The target was a DUF7352 domain-containing protein from Riemerella anatipestifer.

Target sequence: MNKVVYKYPLLVQGVQFVSLPKGAEILSVQEQHGIPCLWALVNPLAEKEDVRILTSSTGEVFNTKNLKYIGTYQLPGNGFVGHLFKYLD

Starting antibody Fv, with its heavy (HC) and light (LC) chains each numbered sequentially: VH: EVQLLESGGGLVQPGGSLRLTCATSGFTYNGYFLSWVRQAPGKGLEWVSSYNQASGYTYYADSVKGRFTISRDNSKSTLSLHMNSLRAEDSALYFCAKLEMLPGPSQVFSSWGQGTLVTVSS VL: DIQMTQSPSTLSASVGDRVTITCRASQSIGYSLAWYQQKPGKAPKLLIYTAFELQSGVPSRFSGSGSGTEFTLTISSLQPDDFATYYCQHDDNMRLTFGQGTKVEIK

The two are predicted to dock like this:
């Protein structure tokens, strides 16, 4: 079973959908070239599905029910810090 | 819609300088690079330089490092390429292009201008 | 540095032909390959990214395949609009390289 690590560029916003191959294993969030990216172990040939992602800023109050923490990224330009979660549904 | 319009090409002597400009419009967020790609007459494509819109970092092909400088003026929505110490092998059609980070392992050129011609001749 | 070598350099074909263009990388690049089409006097146009993903608005007669060191662009039934030069491209951590191009000419 051959898998590869892909990056998935993220928007800097609250809730977004990221199209991932089915069976993707989310590894981390880290910026590359100033762009926040979701890094996942994937089969690139699998059918895609939407994964719902939440970005929360430091100090923001939000509902934590049915979320799995992925990681935190920090943008070099404006200093924005984003805490990334995956909705569990 | 993304639009890229190059200008500033012309005839220049070896060792001379030239400034290319690309007017940009239609971008909706900062997750991209603005780039110069050149094509000598009858030849293939060669990447020259990129500017990271999100961070301001710059990247150069080895063939132009130390001679070319890429810059961005966000207030005027322009990308510039300052070319110094020009050589005959720099003669080419220079395209402005959007380099976009798509899902997967790499970046791709998703939008292109029509190019501006630079001729370096004595 | 990673070098991209295309073959053939020039290909003569008729409308309706199946056309295959090859791009070979000097070392394994996984799926990190894109294909572009360039018509005379025009800017290049992105066709395929990630070796096989078709860009929006590109006709389905175009397809890509391969991984590692050898990649192909296939046009299943050549149309008059497809006579052009095709380039493969790799991005090695912001070192961007193109193949030398393959010109598809009318027979």
């Amino acid at each position: 079973m051959n898998k590869v690590v892909y990056k998935y560029p993220l928007l800097v916003q609250g809730v977004q959908f990221v199209s991932l191959p089915k069976g993707a294993e989310i590894l981390s969030v880290q910026e590359q070239h100033g762009i926040p990216c979701l890094w996942a172990l994937v089969n690139p040939l699998a059918e895609k599905e939407d994964v719902r992602i939440l970005t929360s800023s430091t100090g923001e109050v939000f509902n934590t029910k049915n979320l799995k923490y992925i990681g935190t990224y920090q943008l070099p330009g404006n200093g924005f810090v984003g805490h990334l979660f995956k909705y569990l549904d | 819609e993304v639009q890229l319009l190059e200008s500033g090409g012309g005839l220049v002597q070896p060792g001379g300088s030239l400034r290319l400009t690309c007017a940009t419009s239609g971008f909706t967020y900062n997750g991209y690079f603005l780039s110069w790609v050149r094509q000598a007459p009858g030849k293939g494509l060669e990447w020259v330089s990129s500017y990271n819109q999100a961070s301001g970092y710059t990247y150069y092909a080895d063939s132009v490092k130390g001679r070319f400088t890429i810059s961005r003026d966000n207030s005027k929505s322009t990308l510039s390429l300052h070319m110094n110490s020009l050589r005959a092998e720099d003669s080419a059609l220079y395209f402005c292009a959007k380099l976009e980070m798509l899902p997967g392992p790499s970046q791709v050129f998703s939008s292109w201008g029509q190019g501006t011609l630079v001729t370096v001749s004595s | 540095d990673i070098q991209m070598t295309q073959s053939p350099s020039t290909l003569s074909a008729s409308v309706g032909d199946r056309v295959t263009i090859t791009c070979r990388a000097s070392q394994s690049i996984g799926y990190s390959l894109a294909w572009y089409q360039q018509k005379p006097g025009k800017a290049p146009k992105l066709l395929i990214y990630t070796a096989f993903e078709l860009q929006s608005g590109v006709p389905s007669r175009f397809s890509g395949s391969g991984s590692g060191t050898e990649f192909t662009l296939t046009i299943s039934s050549l149309q008059p609009d497809d006579f052009a030069t095709y380039y493969c491209q790799h991005d090695d951590n912001m070192r961007l390289t193109f193949g030398q191009g393959t010109k598809v000419e009318i027979k």

All structures, and all judgments of whether binding rose, fell or held, were computed rather than measured.

## HC N52L/S106W

HC Asn52, in CDR-H2, hydrogen-bonded to the backbone of target His33, while HC Ser106, in CDR-H3, grazed target Lys7. The N52L/S106W form was predicted to grip the target less tightly than the starting design, which remained the running best. It could not be placed with confidence. Leucine has no side-chain hydrogen-bonding group, and tryptophan may have been too bulky.

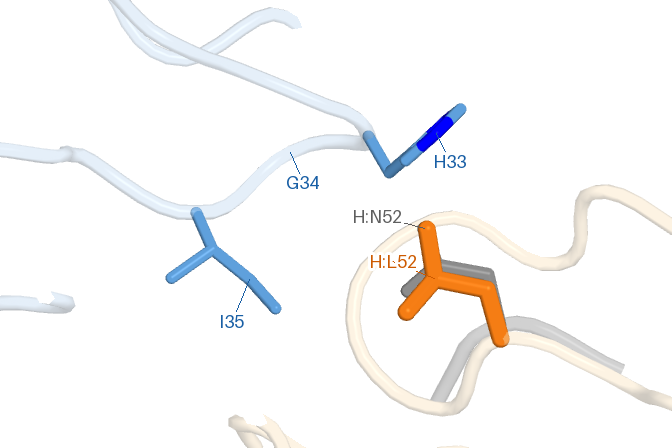
HC N52L beside target His33, Gly34 and Ile35, with the old side chain gray, the new one orange and target residues blue. These views use one predicted model apiece and draw its polar contacts as dashes; the text follows the consensus of the predictions, so the two can differ.

## HC Y59D/M101R

HC Tyr59 hydrogen-bonded to target His33, and HC Met101 lay against target Lys7, Pro9 and Ile35. The Y59D/M101R variant lost much of its predicted affinity. No reliable pose emerged. Aspartate lacks tyrosine's reach, and arginine probably brought an unwelcome charge to a largely nonpolar patch beside a lysine.

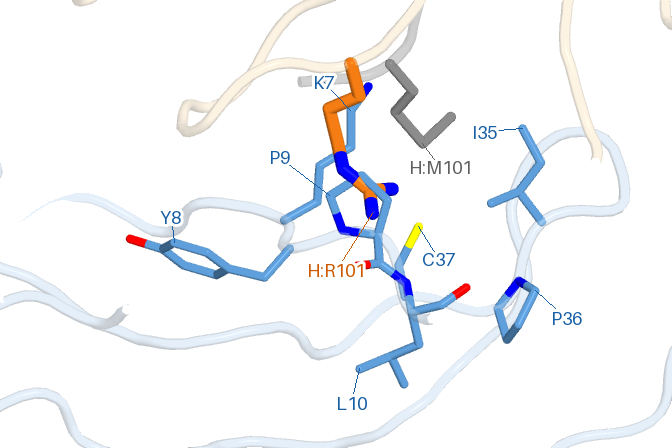
HC M101R, laid onto the earlier pose, near target Lys7, Pro9 and Ile35.

## LC Y31P/T50M

LC Tyr31, in CDR-L1, covered target Val4, Tyr6 and Pro44, and LC Thr50, in CDR-L2, also met Tyr6. For the Y31P/T50M variant, predicted binding deteriorated sharply. Its placement was uncertain. Proline removed a broad aromatic surface and methionine added length, so either could have disturbed the fit around target Tyr6.

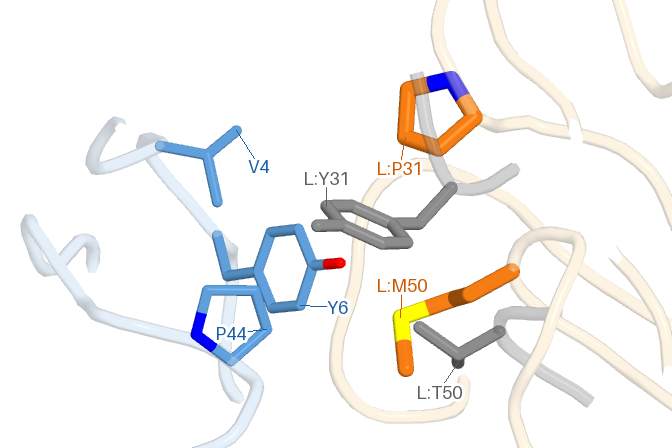
LC Y31P/T50M with target Val4, Tyr6 and Pro44.

## HC Y29W/G104T

HC Tyr29 rested on target Leu11, and HC Gly104 formed a backbone-to-backbone hydrogen bond with Lys7, in a target strand. The Y29W/G104T form was expected to grip far less tightly. The model gave no trustworthy arrangement. Glycine permits a close backbone approach that branched threonine may have obstructed, although the larger tryptophan could also have contributed.

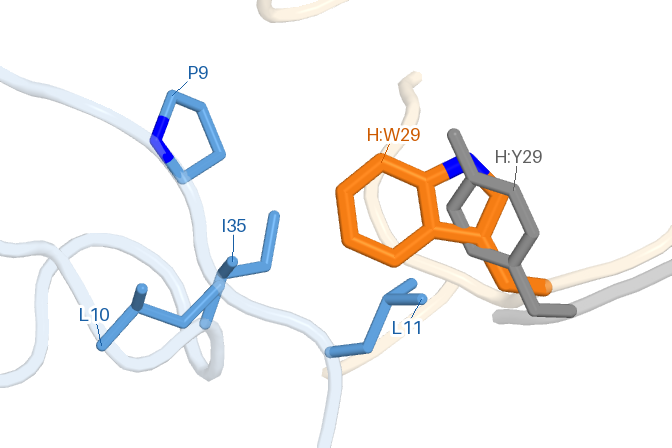
HC Y29W near target Pro9, Leu11 and Ile35.

## HC G31N/S55V

HC Gly31, in CDR-H1, only brushed target Ile35, and HC Ser55, in CDR-H2, had no steady partner. The G31N/S55V variant gained predicted affinity and became the running best. HC Asn31 now pressed against Ile35, while HC Val55 met the target loop residues Gly34 and Pro76. Both probably filled unused space, with valine's methyl groups suiting the nonpolar proline ring.

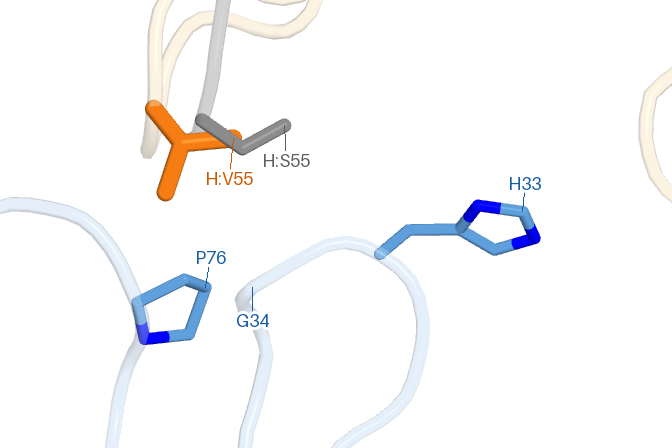
HC S55V with target His33, Gly34 and Pro76.

## HC A54S/M101I

In the running best, HC Ala54 lightly touched target Gly34 and Ile35, and HC Met101 still spanned Lys7, Pro9 and Ile35. For the A54S/M101I variant, binding probably deteriorated. HC Ser54 gained a hydrogen bond to the Gly34 backbone, but HC Ile101 retained only Pro9 and Ile35. The shorter, branched isoleucine may have lacked methionine's reach, and the new bond may not have repaid the cost of desolvating a hydroxyl.

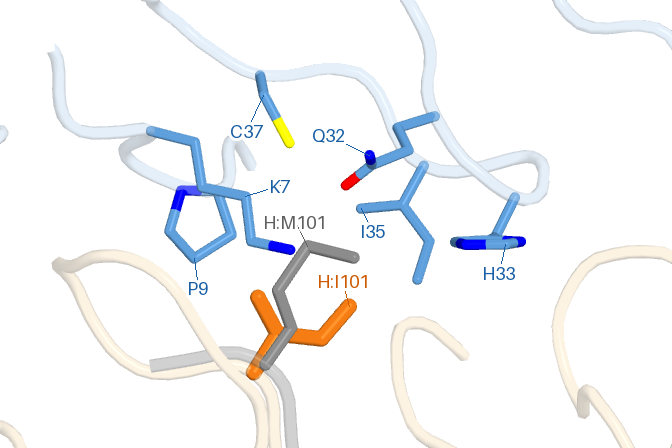
HC M101I near target Lys7, Pro9 and Ile35.

## HC F33I/G104N

HC Phe33, in CDR-H1, lay against target His33 and Ile35, while HC Gly104 bonded to the Lys7 backbone. The F33I/G104N form gripped far less tightly in the prediction. Its position could not be settled. Isoleucine offered no flat ring to the target histidine, and asparagine may have crowded the backbone pairing.

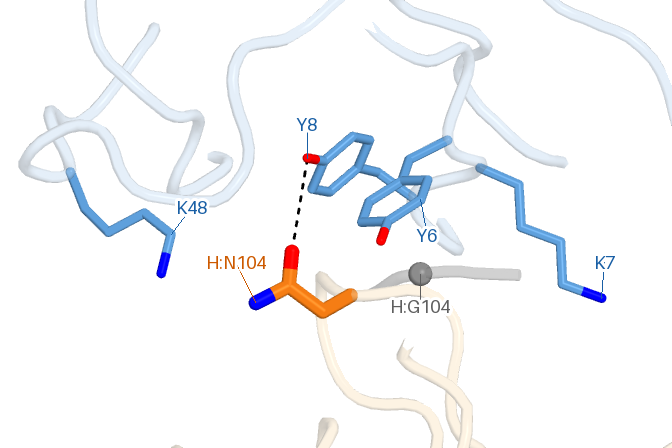
HC G104N beside target Tyr6, Lys7 and Tyr8.

## HC L102M/Q107L

Both positions lay in CDR-H3, where HC Leu102 skimmed target Lys7 and Pro9, and HC Gln107 skimmed Lys7, Gln32 and His33. The L102M/Q107L variant gained computed affinity and became the running best, retaining G31N/S55V. HC Met102 kept the same faint contacts and HC Leu107 had no steady ones, but HC Met101 now also reached target Cys37. The benefit may have been indirect, through a better-seated loop.

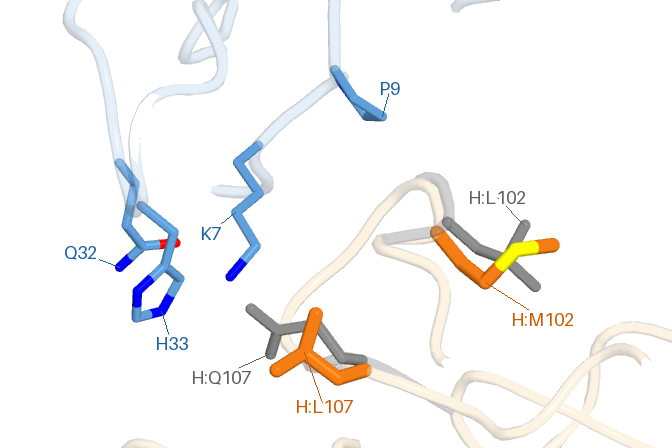
HC L102M/Q107L near target Lys7, Pro9, Gln32 and His33.

## HC G104V/P105Y

HC Gly104 paired with the backbone of target Lys7, and its neighbor HC Pro105 sat on target Tyr6. For the G104V/P105Y variant, predicted binding deteriorated greatly. No dependable complex was obtained. Glycine followed by proline favors particular backbone shapes, and two larger residues probably could not preserve this one.

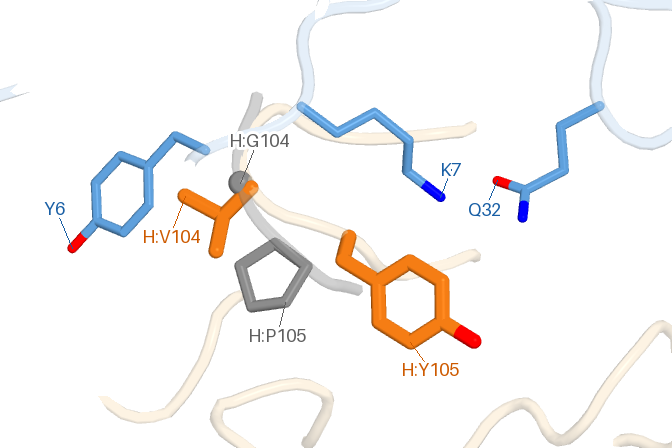
HC G104V/P105Y with target Tyr6, Lys7 and Gln32.

## HC F33L/S106Y

HC Phe33 contacted target His33, and HC Ser106 lay at the fringe of target Lys7. The F33L/S106Y form was predicted to hold the target far less tightly. Its binding mode was unresolved. Leucine preserved hydrophobicity without the aromatic face, which may have been insufficient, while tyrosine may have overfilled the serine's place.

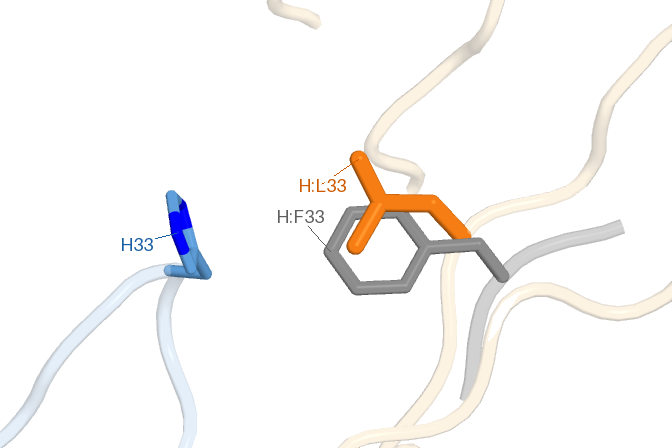
HC F33L beside target His33.

## HC P103H/S106F

HC Pro103 rested against target Tyr8, with HC Ser106 again just touching Lys7. The P103H/S106F variant suffered a large loss of predicted affinity. HC His103 still met Tyr8 and HC Phe106 only grazed Lys7, but LC Tyr31 lost its packing on target Tyr6. Removing proline's constraint or adding bulk may have shifted the binder, with effects reaching the other chain.

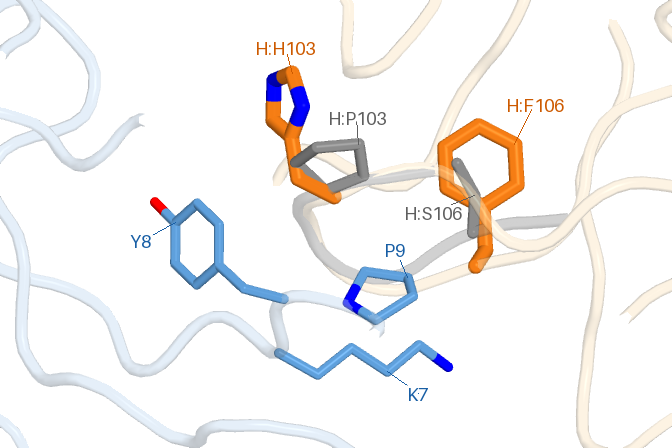
HC P103H/S106F with target Lys7, Tyr8 and Pro9.

## HC P105R/LC Y31R

HC Pro105 and LC Tyr31 both leaned on target Tyr6, and the latter also touched Pro44. For this double arginine variant, binding probably deteriorated severely. The prediction did not settle on a pose. Two rings had given way to flexible, charged chains, likely a poor match for an aromatic patch next to target Lys7.

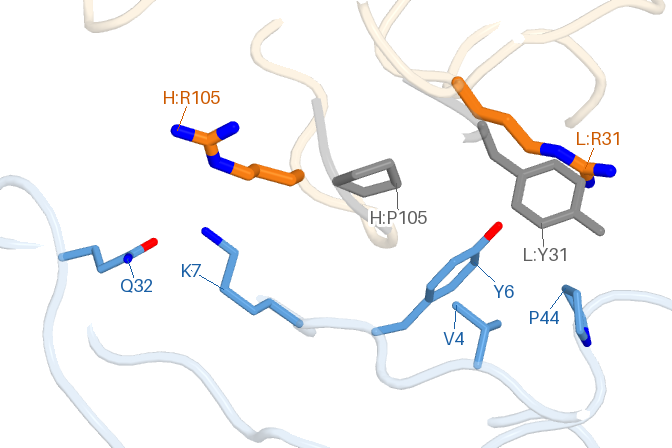
HC P105R/LC Y31R near target Tyr6, Lys7 and Pro44.

## HC Y57G/LC F52Q

HC Tyr57, in CDR-H2, made glancing contact with target Pro76, while LC Phe52, in CDR-L2, covered the target loop residues Pro44 and Leu45. The HC Y57G/LC F52Q form was predicted to grip more tightly and became the running best, keeping the earlier gains. HC Gly57 had no steady contact and LC Gln52 only brushed its two partners, but HC Tyr29 acquired a hydrogen bond to target Gln13. The local contacts did not explain the gain, although shedding two rings may have let the binder settle differently.

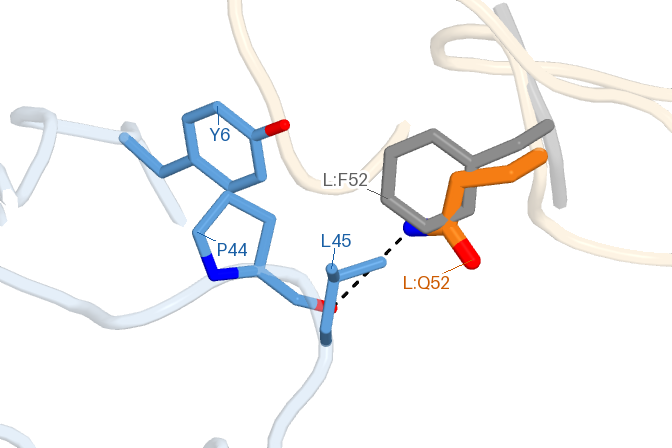
LC F52Q with target Tyr6, Pro44 and Leu45.

## HC P103T/LC Y31A

HC Pro103 lay on target Tyr8, and LC Tyr31 on Tyr6 and Pro44. The HC P103T/LC Y31A variant lost a great deal of computed affinity. HC Thr103 kept the Tyr8 contact, whereas LC Ala31 scarcely reached Tyr6 and no longer met Pro44. New contacts from HC Met101 to target Gln32 and His33 apparently did not offset the lost aromatic surface or a looser loop.

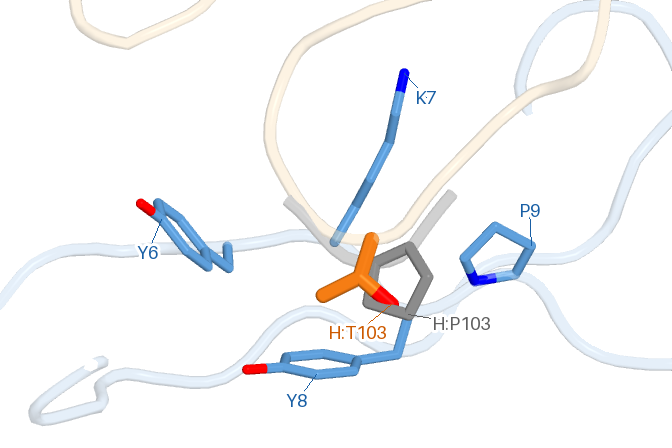
HC P103T near target Tyr6, Lys7, Tyr8 and Pro9.

## HC G104D/P105R

HC Gly104 and HC Pro105 engaged the Lys7 backbone and Tyr6 ring of the target, respectively. For the G104D/P105R variant, expected binding deteriorated steeply. No convincing placement was found. Aspartate might in principle attract lysine, but the original bond joined backbones and probably depended more on loop shape than on charge.

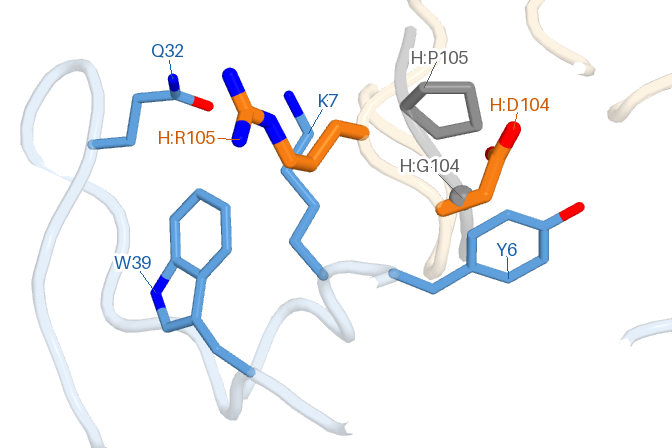
HC G104D/P105R, laid onto the earlier pose, near target Tyr6, Lys7 and Gln32.

## HC N52I/G104D

HC Asn52 and HC Gly104 each hydrogen-bonded to target backbone, at His33 and Lys7 respectively. The N52I/G104D form had a far weaker predicted grip. Its orientation remained doubtful. Isoleucine, like leucine, could not supply asparagine's side-chain bond, and aspartate presumably hindered the close approach that glycine allowed.

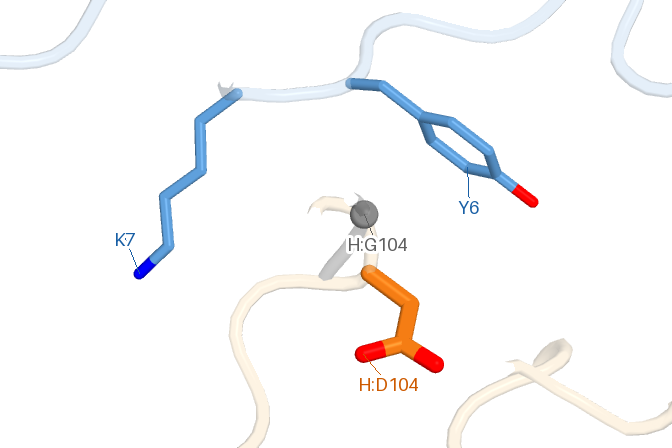
HC G104D beside target Tyr6 and Lys7.

## HC F33W/LC T50Y

HC Phe33 abutted target His33, and LC Thr50 abutted target Tyr6. The HC F33W/LC T50Y variant was predicted to lose much of its affinity. It too lacked a reliable pose. Both substitutions enlarged residues already in contact, suggesting that aromatic character could not make up for excess size.

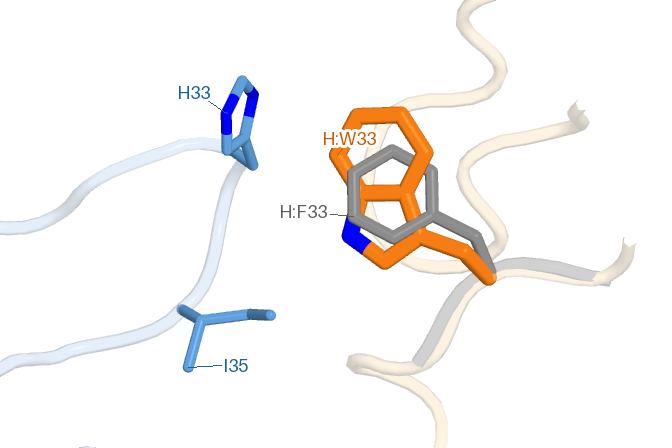
HC F33W, laid onto the earlier pose, with target His33 and Ile35.

## The resulting design

The best design overall carried HC G31N/S55V/Y57G/L102M/Q107L and LC F52Q. It was predicted to bind far better than the start, with a confidently modelled interface.

Final sequence: VH: EVQLLESGGGLVQPGGSLRLTCATSGFTYNNYFLSWVRQAPGKGLEWVSSYNQAVGGTYYADSVKGRFTISRDNSKSTLSLHMNSLRAEDSALYFCAKLEMMPGPSLVFSSWGQGTLVTVSS VL: DIQMTQSPSTLSASVGDRVTITCRASQSIGYSLAWYQQKPGKAPKLLIYTAQELQSGVPSRFSGSGSGTEFTLTISSLQPDDFATYYCQHDDNMRLTFGQGTKVEIK

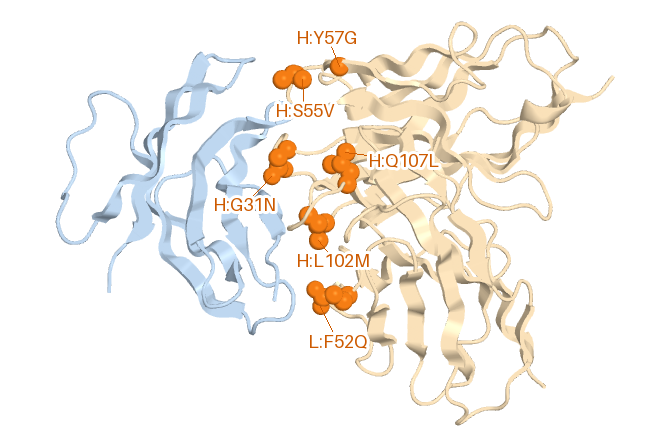
The whole final complex, with the target pale blue, the binder pale orange and side chains that differ from the start as orange spheres.

## What the predictions favored

Substitutions always came in pairs, so the preferences at single positions remained inferences.

Along the target strand from Tyr6 to Pro9, the predictions favored a closely fitted CDR-H3: HC Pro103 on Tyr8, HC Gly104 bonded to the Lys7 backbone, and HC Pro105 on Tyr6. A long, flexible, nonpolar HC Met101 suited Lys7, Pro9, Ile35 and Cys37. Target Tyr6 also favored an aromatic LC Tyr31 and a compact LC Thr50, while LC Glu53, never varied, formed a salt bridge with target Lys48.

Around target His33, the favored partners were a medium-sized ring at HC Phe33 and a hydrogen-bonding amide at HC Asn52, with LC Met94 adding packing. Small HC Ala54 met target Gly34, and HC Tyr29 both covered Leu11 and bonded to Gln13.

Predicted gains came mostly from changing lightly engaged positions, including modest additions at HC Asn31 and HC Val55 that reached target Ile35 and Pro76. The predictions argued against any side chain at HC 104, replacing either CDR-H3 proline, bulky aromatics at HC 106, and positive charge on the nonpolar patches.